# Side-chain swaps in a minibinder against a PilT domain-containing protein

The target is a PilT domain-containing protein from Chromatiaceae.

Target sequence: MNPPLKTLFDISVLVDALTNAEHPAPESSAALTLAATGHITGYVCAATIESLHDLLARTHGYPGASAKLSALRAMLEIAPVDAEVIDSAMGLGWRYFDDALIHECARVNGLDRVISLNAPDFDAATLPVLAPGELLRQVQAAAA

Starting binder sequence: SREERREELVDRLFELQEEIIEEIEENPEKYSPRMIRLGNLANEAVFAFGYYRKSKDPEEKDELLDEIEEILDEIEEILEEPR

Structure prediction before any mutation:
């Protein structure tokens, strides 16, 4: 029996799911269901938390952003960012440093894949980078 | 058992989320108060499952499953209403 795959959620998927009240984001929300129920082991990069709080505070105020982050922490583990992660991301030389950081955070911490709405922006990714719909379909196919 | 109940509610949530996704795909350029409500309820259930997974208190776990079931019942009721 294999353990659930370790999936790193980038900020795009998390913002999409957490701002669902303003427009539906059903695939991003369903991907979070996989983490909430243990079908995958979900992670968020430690560096993402500060950016996410800032974005959420714009629409929900500081207490509302904190509440949403607390709820997220109930279902996602933290993938740490140390000097190795940062040095490795800088060494990639990718066009978008944030994407390199997310990718290397997943790789250095031994995670299996990244989920993002911006998969094409992950230049020469060495881990799978999936859209939420792709993740849902892969999990459904494995269950079939 | 509590774990069996949890598994049944997980299955219900996935089925309902798929129905919500299909309804949005039928009308992807527009979204309505109905679809916002359905999305919000699904999110409430997701977060309740997250809290369930982290909880170590049996009474809290039972209360969370009760809450989840009520949320899923409401989603089903809305989906049965005319659009």
């Amino acid at each position: 029996m294999n353990p659930p795959l370790k999936t790193l959620f980038d900020i795009s998927v998390l913002v999409d799911a957490l701002t669902n009240a303003e427009h539906p984001a059903p695939e991003s929300s369903a991907a979070l269901t996989l983490a909430a129920t243990g079908h995958i082991t979900g992670y968020v990069c430690a560096a993402t938390i500060e950016s996410l709080h800032d974005l959420l505070a714009r629409t929900h105020g500081y207490p509302g952003a904190s509440a949403k982050l607390s709820a997220l922490r109930a279902m996602l583990e933290i993938a740490p960012v140390d000097a190795e992660v940062i040095d490795s991301a800088m060494g990639l030389g990718w066009r978008y440093f944030d994407d390199a950081l997310i990718h290397e955070c997943a790789r250095v911490n031994g995670l299996d894949r990244v989920i993002s709405l911006n998969a094409p922006d992950f230049d020469a990714a060495t881990l799978p980078v999936l859209a939420p719909g792709e993740l849902l379909r892969q999990v459904q196919a494995a269950a079939a | 058992s509590r774990e069996e109940r949890r598994e049944e509610l997980v299955d219900r949530l996935f089925e309902l989320q798929e129905e919500i996704i299909e309804e949005i795909e039928e009308n992807p350029e527009k979204y309505s108060p109905r679809m916002i409500r359905l999305g919000n309820l699904a999110n409430e259930a997701v977060f309740a499952f997250g809290y369930y997974r982290k909880s170590k208190d049996p009474e809290e776990k039972d209360e969370l499953l009760d809450e989840i079931e009520e949320i899923l019942d409401e989603i089903e009721e809305i989906l049965e209403e005319p659009r």

All structures and binding changes described here are computational predictions, not experimental observations.

## The first helix and the target's Thr33

The first variant changes the binder's phenylalanine 14 to glutamine and glutamine 17 to threonine, both in its first helix. Phe14 rests against target Thr33 and Leu34, while Gln17 touches target Ala30 and hydrogen-bonds to Thr33. The modelled interface deteriorates sharply, so the starting sequence remains the working design. No reliable binding arrangement emerges, perhaps because a nonpolar contact and a hydrogen bond are disturbed together.

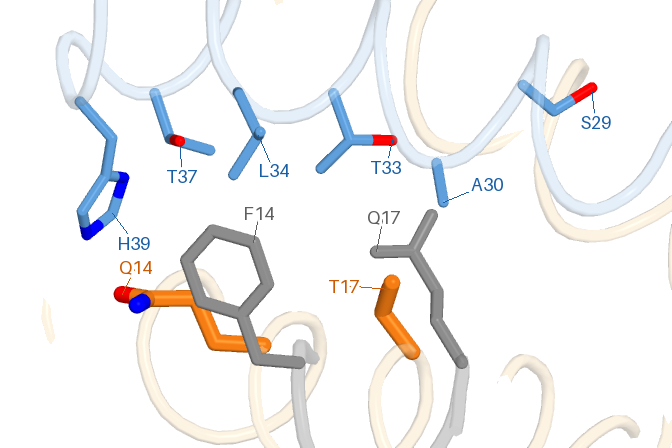
Phenylalanine 14 to glutamine and glutamine 17 to threonine, with old side chains gray, new ones orange, and target residues including Ala30, Thr33 and Leu34 blue. The close-ups each come from a single predicted structure, whose polar contacts are dashed; the text goes by what most predictions agree on, which may be fewer bonds.

## The target's prolines and the surface around Met75

The next swaps are isoleucine 24 to methionine and, in the second helix, glycine 50 to valine. Ile24 lies on target Pro24 and Pro26; Gly50 grazes target Ala36, Ala74 and Met75. The pair is expected to reduce affinity and is dropped. The binder cannot be placed with confidence, so crowding by valine is only a possible explanation.

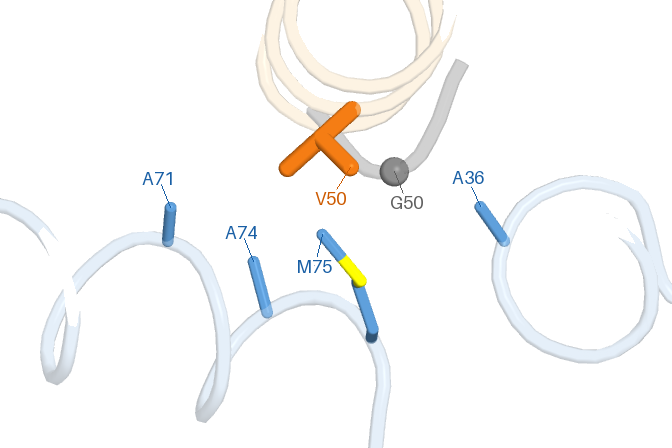
Glycine 50 to valine, beside target Ala36, Ala71, Ala74 and Met75.

Valine 46 to serine comes with glycine 50 to leucine. Val46, a helical turn from Gly50, sits against target Leu32, Thr33 and Met75. Here the modelled interface deteriorates greatly, and neither swap is kept. The binding geometry is again uncertain. Serine offers less nonpolar surface and leucine demands much more room, and either could be responsible.

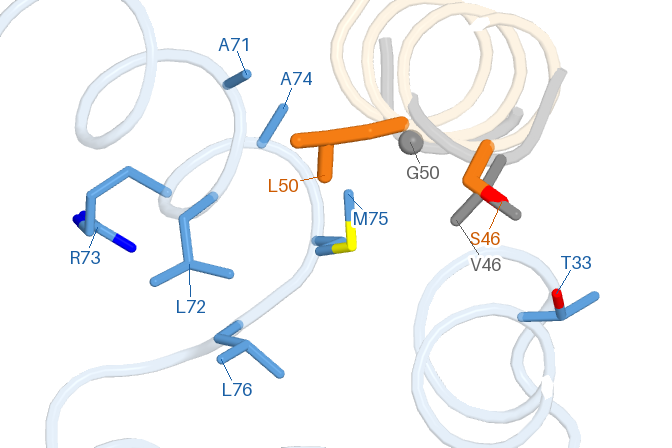
Valine 46 to serine and glycine 50 to leucine, overlaid on the earlier pose near target Thr33, Ala74 and Met75.

Another variant changes asparagine 27 to aspartate, in a loop without lasting target contact, and phenylalanine 49 to isoleucine, where the ring meets target Thr37. Predicted affinity is essentially unchanged, and the working design stands. Asp27 stays free, and Ile49 only brushes target Ala36. Binder Arg53 gains hydrogen bonds to the target backbone at Ala36 and Ala74, which may offset contacts lost at Thr33 and Asn20.

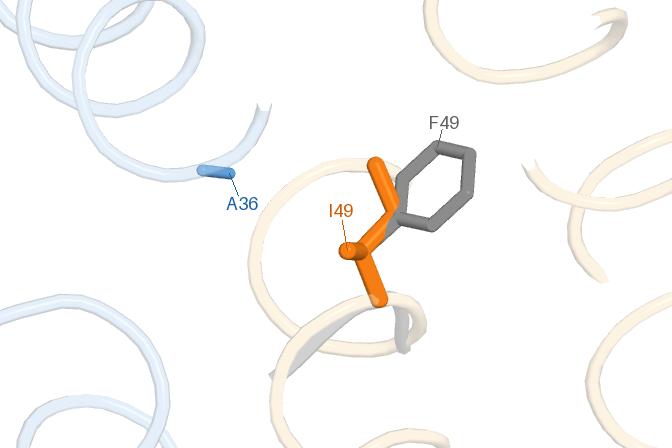
Phenylalanine 49 to isoleucine near target Ala36, with the old binder overlaid on the new pose.

Isoleucine 24 to histidine is paired with glycine 39 to alanine. Ile24 covers target Pro24 and Pro26, and Gly39, in the second helix, makes a backbone hydrogen bond to target Asn20. The modelled interface improves greatly, and this becomes the working design. His24 stays on target Pro26, joined by binder Ile20, while Ala39 and binder Met35 settle against target Pro24. Alanine may both steady the helix and help enclose the proline rings, though its share cannot be separated from that of histidine.

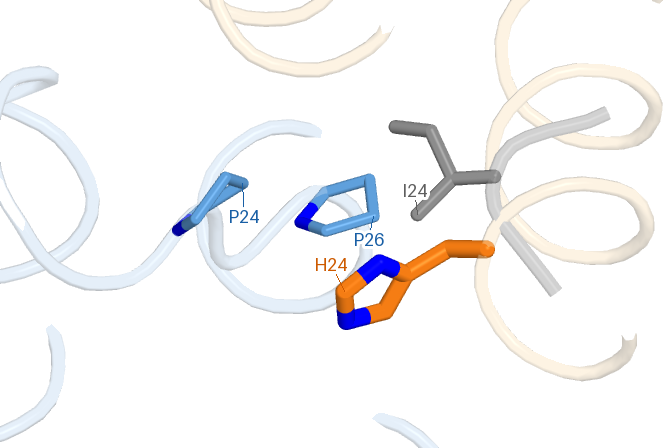
Isoleucine 24 to histidine, beside target Pro24 and Pro26.

The following variant changes glutamate 25 to aspartate and valine 46 to threonine. Glu25 lies near the similarly charged target Glu27, and Val46 contacts target Leu32, Thr33 and Met75. Together the swaps are expected to enhance affinity, and both are carried forward. Thr46 preserves valine's branched shape and contacts while adding a hydrogen bond to target Thr33. That bond is a plausible source of the gain, since Asp25 still faces the same negative charge.

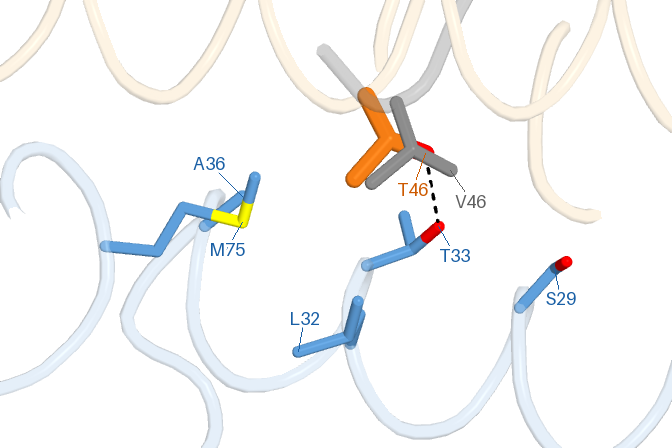
Valine 46 to threonine, among target Leu32, Thr33 and Met75.

## Around the target's Ala21 and Leu34

Glutamate 18 to valine is tested with isoleucine 36 to leucine. Glu18 scarcely reaches target Gln140, while Ile36, early in the second helix, touches target Ala21 and Pro24. The modelled interface holds about level, and the swaps are not adopted. Val18 remains marginal, and Leu36 trades target Ala21 for Glu22 while keeping Pro24, which suggests that either aliphatic shape fits.

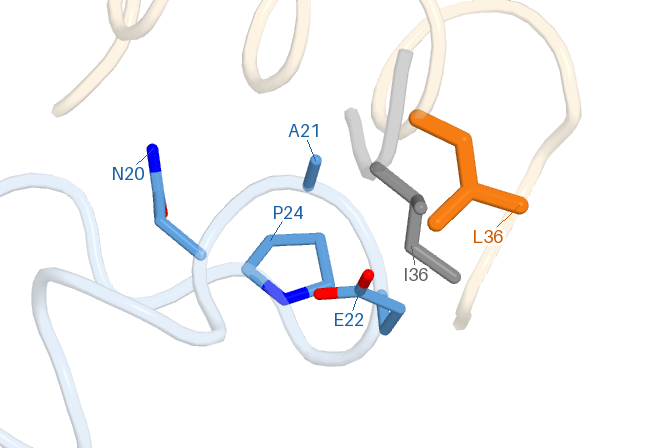
Isoleucine 36 to leucine, near target Ala21, Glu22 and Pro24.

One variant combines phenylalanine 14 to tyrosine, asparagine 43 to alanine and tyrosine 51 to glutamine. Phe14 now touches target Thr33, Leu34 and His39. In the second helix, Asn43 hydrogen-bonds to target Ser29 and the Ala17 backbone, and Tyr51 covers target Ala71 and Ala74. Little change in affinity is expected, so the working design stays. Ala43 and Gln51 largely disengage, but new hydrogen bonds from Tyr14 to target Thr37 and from binder Glu18 to target Gln140 may compensate.

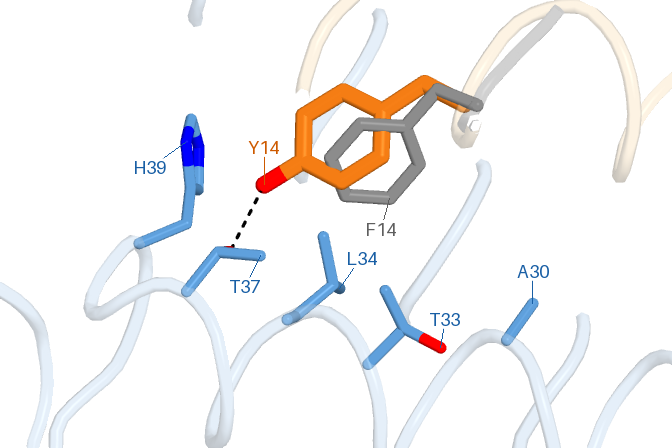
Phenylalanine 14 to tyrosine, with target Thr33, Leu34, Thr37 and His39.

Phenylalanine 14 to glutamate replaces the same ring, while glycine 50 to serine adds a side chain where the binder skims target Ala36, Ala74 and Met75. The modelled interface deteriorates, and the variant is set aside. Ser50 makes fuller contact with those residues. Glu14 hydrogen-bonds to target His39 but leaves Thr33 and Leu34, probably a poor exchange for nonpolar cover, although serine may also contribute.

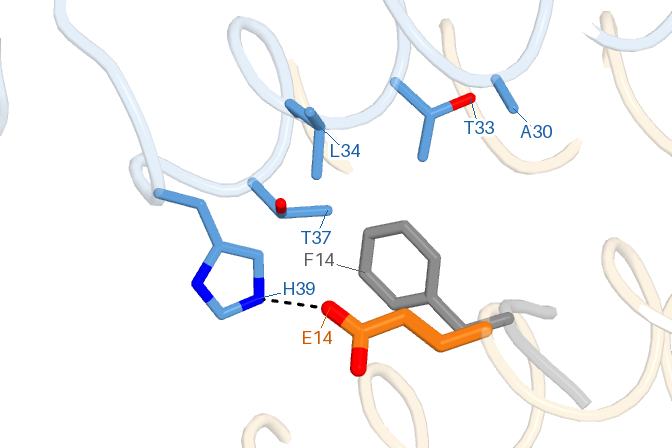
Phenylalanine 14 to glutamate, facing target Thr33, Leu34 and His39.

Phenylalanine 14 to glutamine returns, now with phenylalanine 49 to leucine. The former ring lies on target Thr33, Leu34 and His39, the latter on Thr37. This combination is expected to reduce affinity and is discarded. Gln14 retains only Thr33, and Leu49 has no stable partner. Since isoleucine was tolerated at position 49 earlier, the polar residue at 14 is the likelier cause.

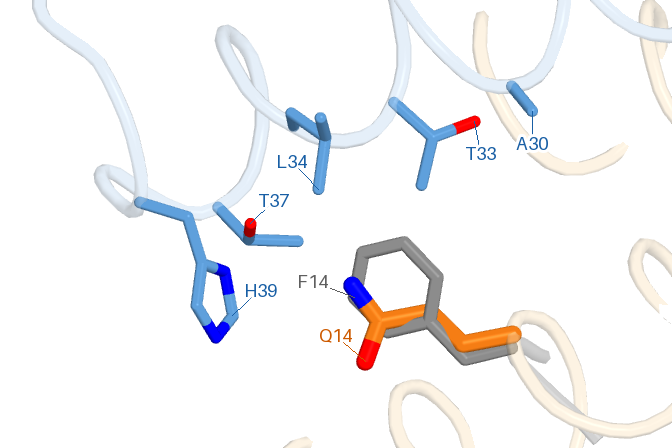
Phenylalanine 14 to glutamine, near target Thr33, Leu34 and His39.

## Along the target helix from Pro26 to Thr37

Isoleucine 21 to phenylalanine accompanies glycine 50 to asparagine. Ile21, in the first helix, meets target Pro26 and Glu27, while Gly50 lies lightly against target Ala36, Ala74 and Met75. The modelled interface deteriorates severely, leaving the working design in place. Yet Phe21 reaches further, to target Ala30 and Leu136, and Asn50 hydrogen-bonds to the Ala74 backbone. These gains do not explain the result; contacts lost at target Thr33 and Ala17 hint that added bulk shifts the binder.

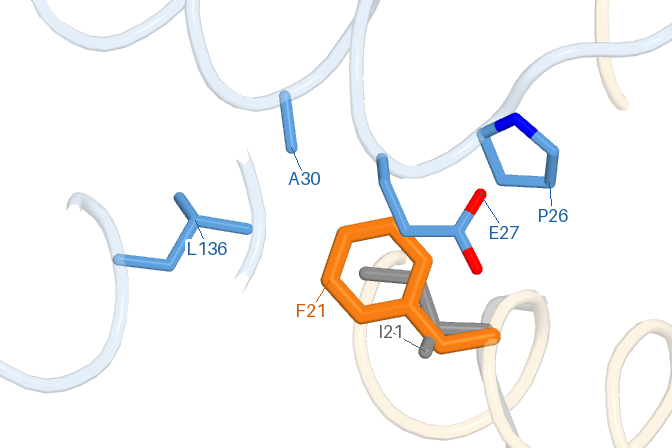
Isoleucine 21 to phenylalanine, with target Pro26, Glu27, Ala30 and Leu136.

Next come arginine 6 to phenylalanine, leucine 13 to phenylalanine and tyrosine 31 to serine. In the first helix, Arg6 grazes target Thr37 and Leu13 contacts target Thr33; Tyr31, in the loop, now has no lasting partner. The swaps are expected to enhance affinity, and all enter the working design. The phenylalanines keep their predecessors' contacts, Ser31 skims target Glu22, His23 and Pro24, and binder Asn43 loses its bond to target Ser29. The contacts offer no clear reason for the gain.

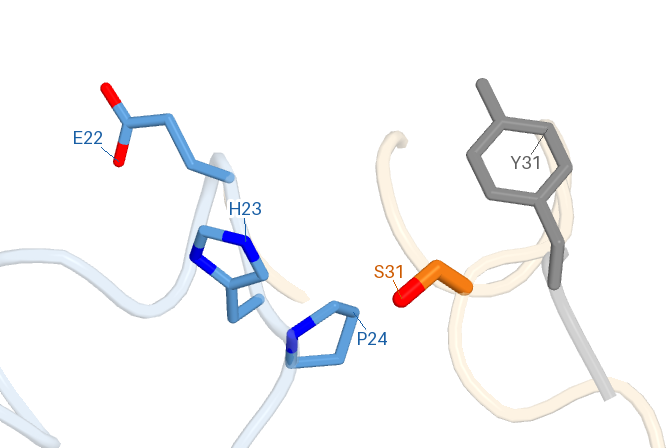
Tyrosine 31 to serine, beside target Glu22, His23 and Pro24.

Phenylalanine 49 to isoleucine is now combined with arginine 53 to valine. Both old side chains lean on target Thr37, and Arg53 also hydrogen-bonds to the backbone of target Ala35. The modelled interface deteriorates, and the pair is not retained. Both replacements make only glancing contact. Arginine may have cushioned the earlier swap at 49 by bonding to the target backbone, something valine's short, nonpolar side chain cannot do.

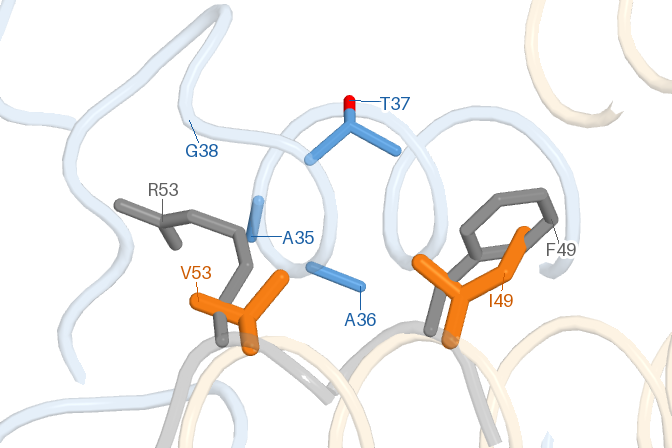
Arginine 53 to valine and phenylalanine 49 to isoleucine, near target Ala35, Ala36 and Thr37.

A further variant changes phenylalanine 13 to tryptophan and isoleucine 36 to leucine, residues that touch target Thr33 and Pro24 respectively. It is expected to reduce affinity and goes no further. Trp13 hardly engages Thr33, while Leu36 adds contact with target Glu22. Leucine was tolerated there before, so a poor fit of the larger indole ring is the more likely reason.

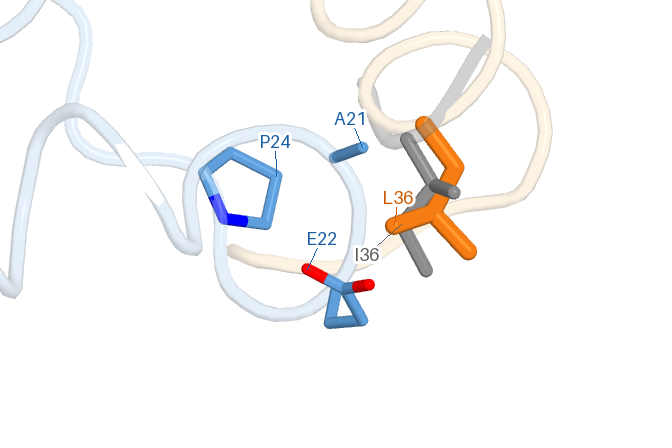
Isoleucine 36 to leucine, alongside target Ala21, Glu22 and Pro24.

Phenylalanine 13 to histidine and phenylalanine 14 to leucine alter neighbouring rings on target Thr33, with Phe14 also reaching target Leu34 and His39. Predicted affinity stays about the same, as does the choice of working design. Both new residues hold Thr33, and Leu14 keeps Leu34. Position 14 therefore seems to need nonpolar bulk more than an aromatic ring.

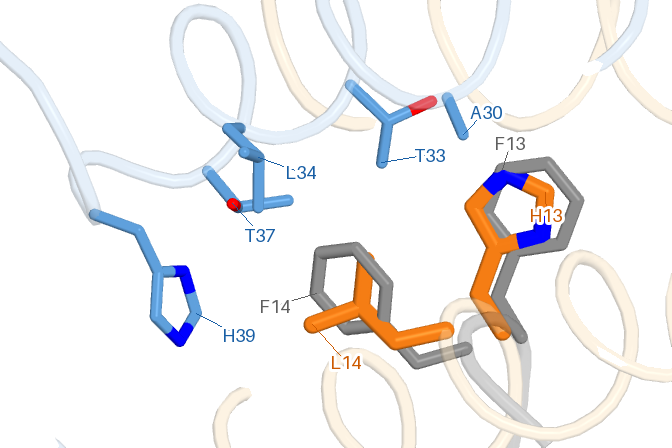
Phenylalanine 14 to leucine and phenylalanine 13 to histidine, with target Thr33, Leu34 and His39.

## Contacts with the target's Thr37 and Asn20

Valine 10 to alanine is paired with asparagine 43 to aspartate. Val10, in the first helix, touches target Thr37, while Asn43 now rests against target Asn20 and hydrogen-bonds to it. The modelled interface improves, and both swaps are kept. Ala10 retains Thr37, and Asp43 retains the hydrogen bond. Binder Phe6 and Phe49 gain contact with target Thr37 and Ala36 respectively, while contacts with target Leu18 and Ala71 lapse. The smaller alanine may allow a closer approach, or aspartate may be a better hydrogen-bond acceptor.

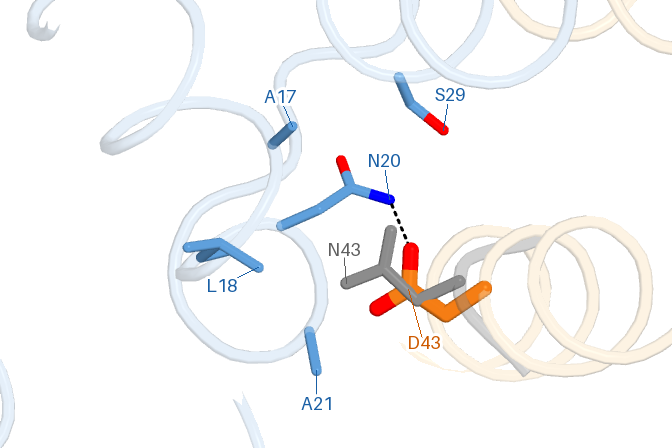
Asparagine 43 to aspartate, near target Ala17, Asn20 and Ser29.

## The whole interface

This working design is the best overall, with a modelled interface greatly improved over the start. It carries Phe6, Ala10, Phe13, His24, Asp25, Ser31, Ala39, Asp43 and Thr46.

Final binder sequence: SREERFEELADRFFELQEEIIEEHDENPEKSSPRMIRLANLADEATFAFGYYRKSKDPEEKDELLDEIEEILDEIEEILEEPR

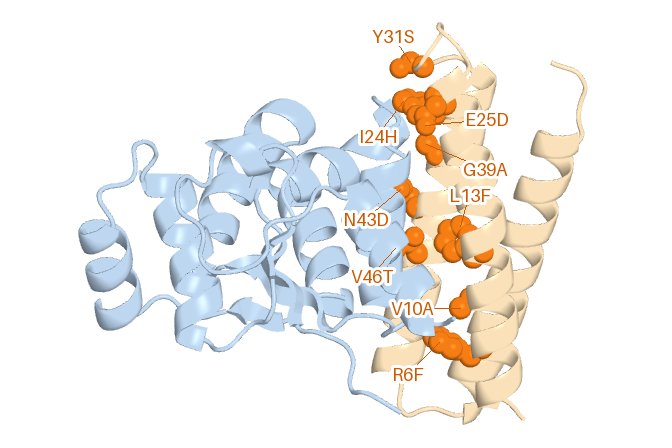
The final complex, with the target pale blue, the binder pale orange and side chains that differ from the start as orange spheres.

The predictions favor a binder that covers the target's Thr33, Leu34 and Thr37 with mostly nonpolar side chains, although swaps always came in groups and each preference is an inference. Binder position 14 accepts phenylalanine, tyrosine or leucine, and position 13 accepts leucine, phenylalanine or histidine. Within this patch, binder Gln17 and Thr46 combine close contact with hydrogen bonds to target Thr33. Binder Phe6, Ala10, Phe49 and Arg53 gather around target Thr37, with the arginine also bonding to nearby backbone.

Toward the target's Asn20, Pro24 and Pro26, the models favor histidine at binder position 24 together with alanine at 39, nonpolar support from Ile20, Ile21, Met35 and Ile36, and a hydrogen-bond acceptor such as aspartate at 43.

They disfavor glutamine or glutamate at binder position 14, tryptophan at 13, and shortening 49 and 53 together. Position 50, facing target Ala36, Ala74 and Met75, appears best left as glycine: every variant with a larger residue there is expected to reduce affinity, even when it adds contacts.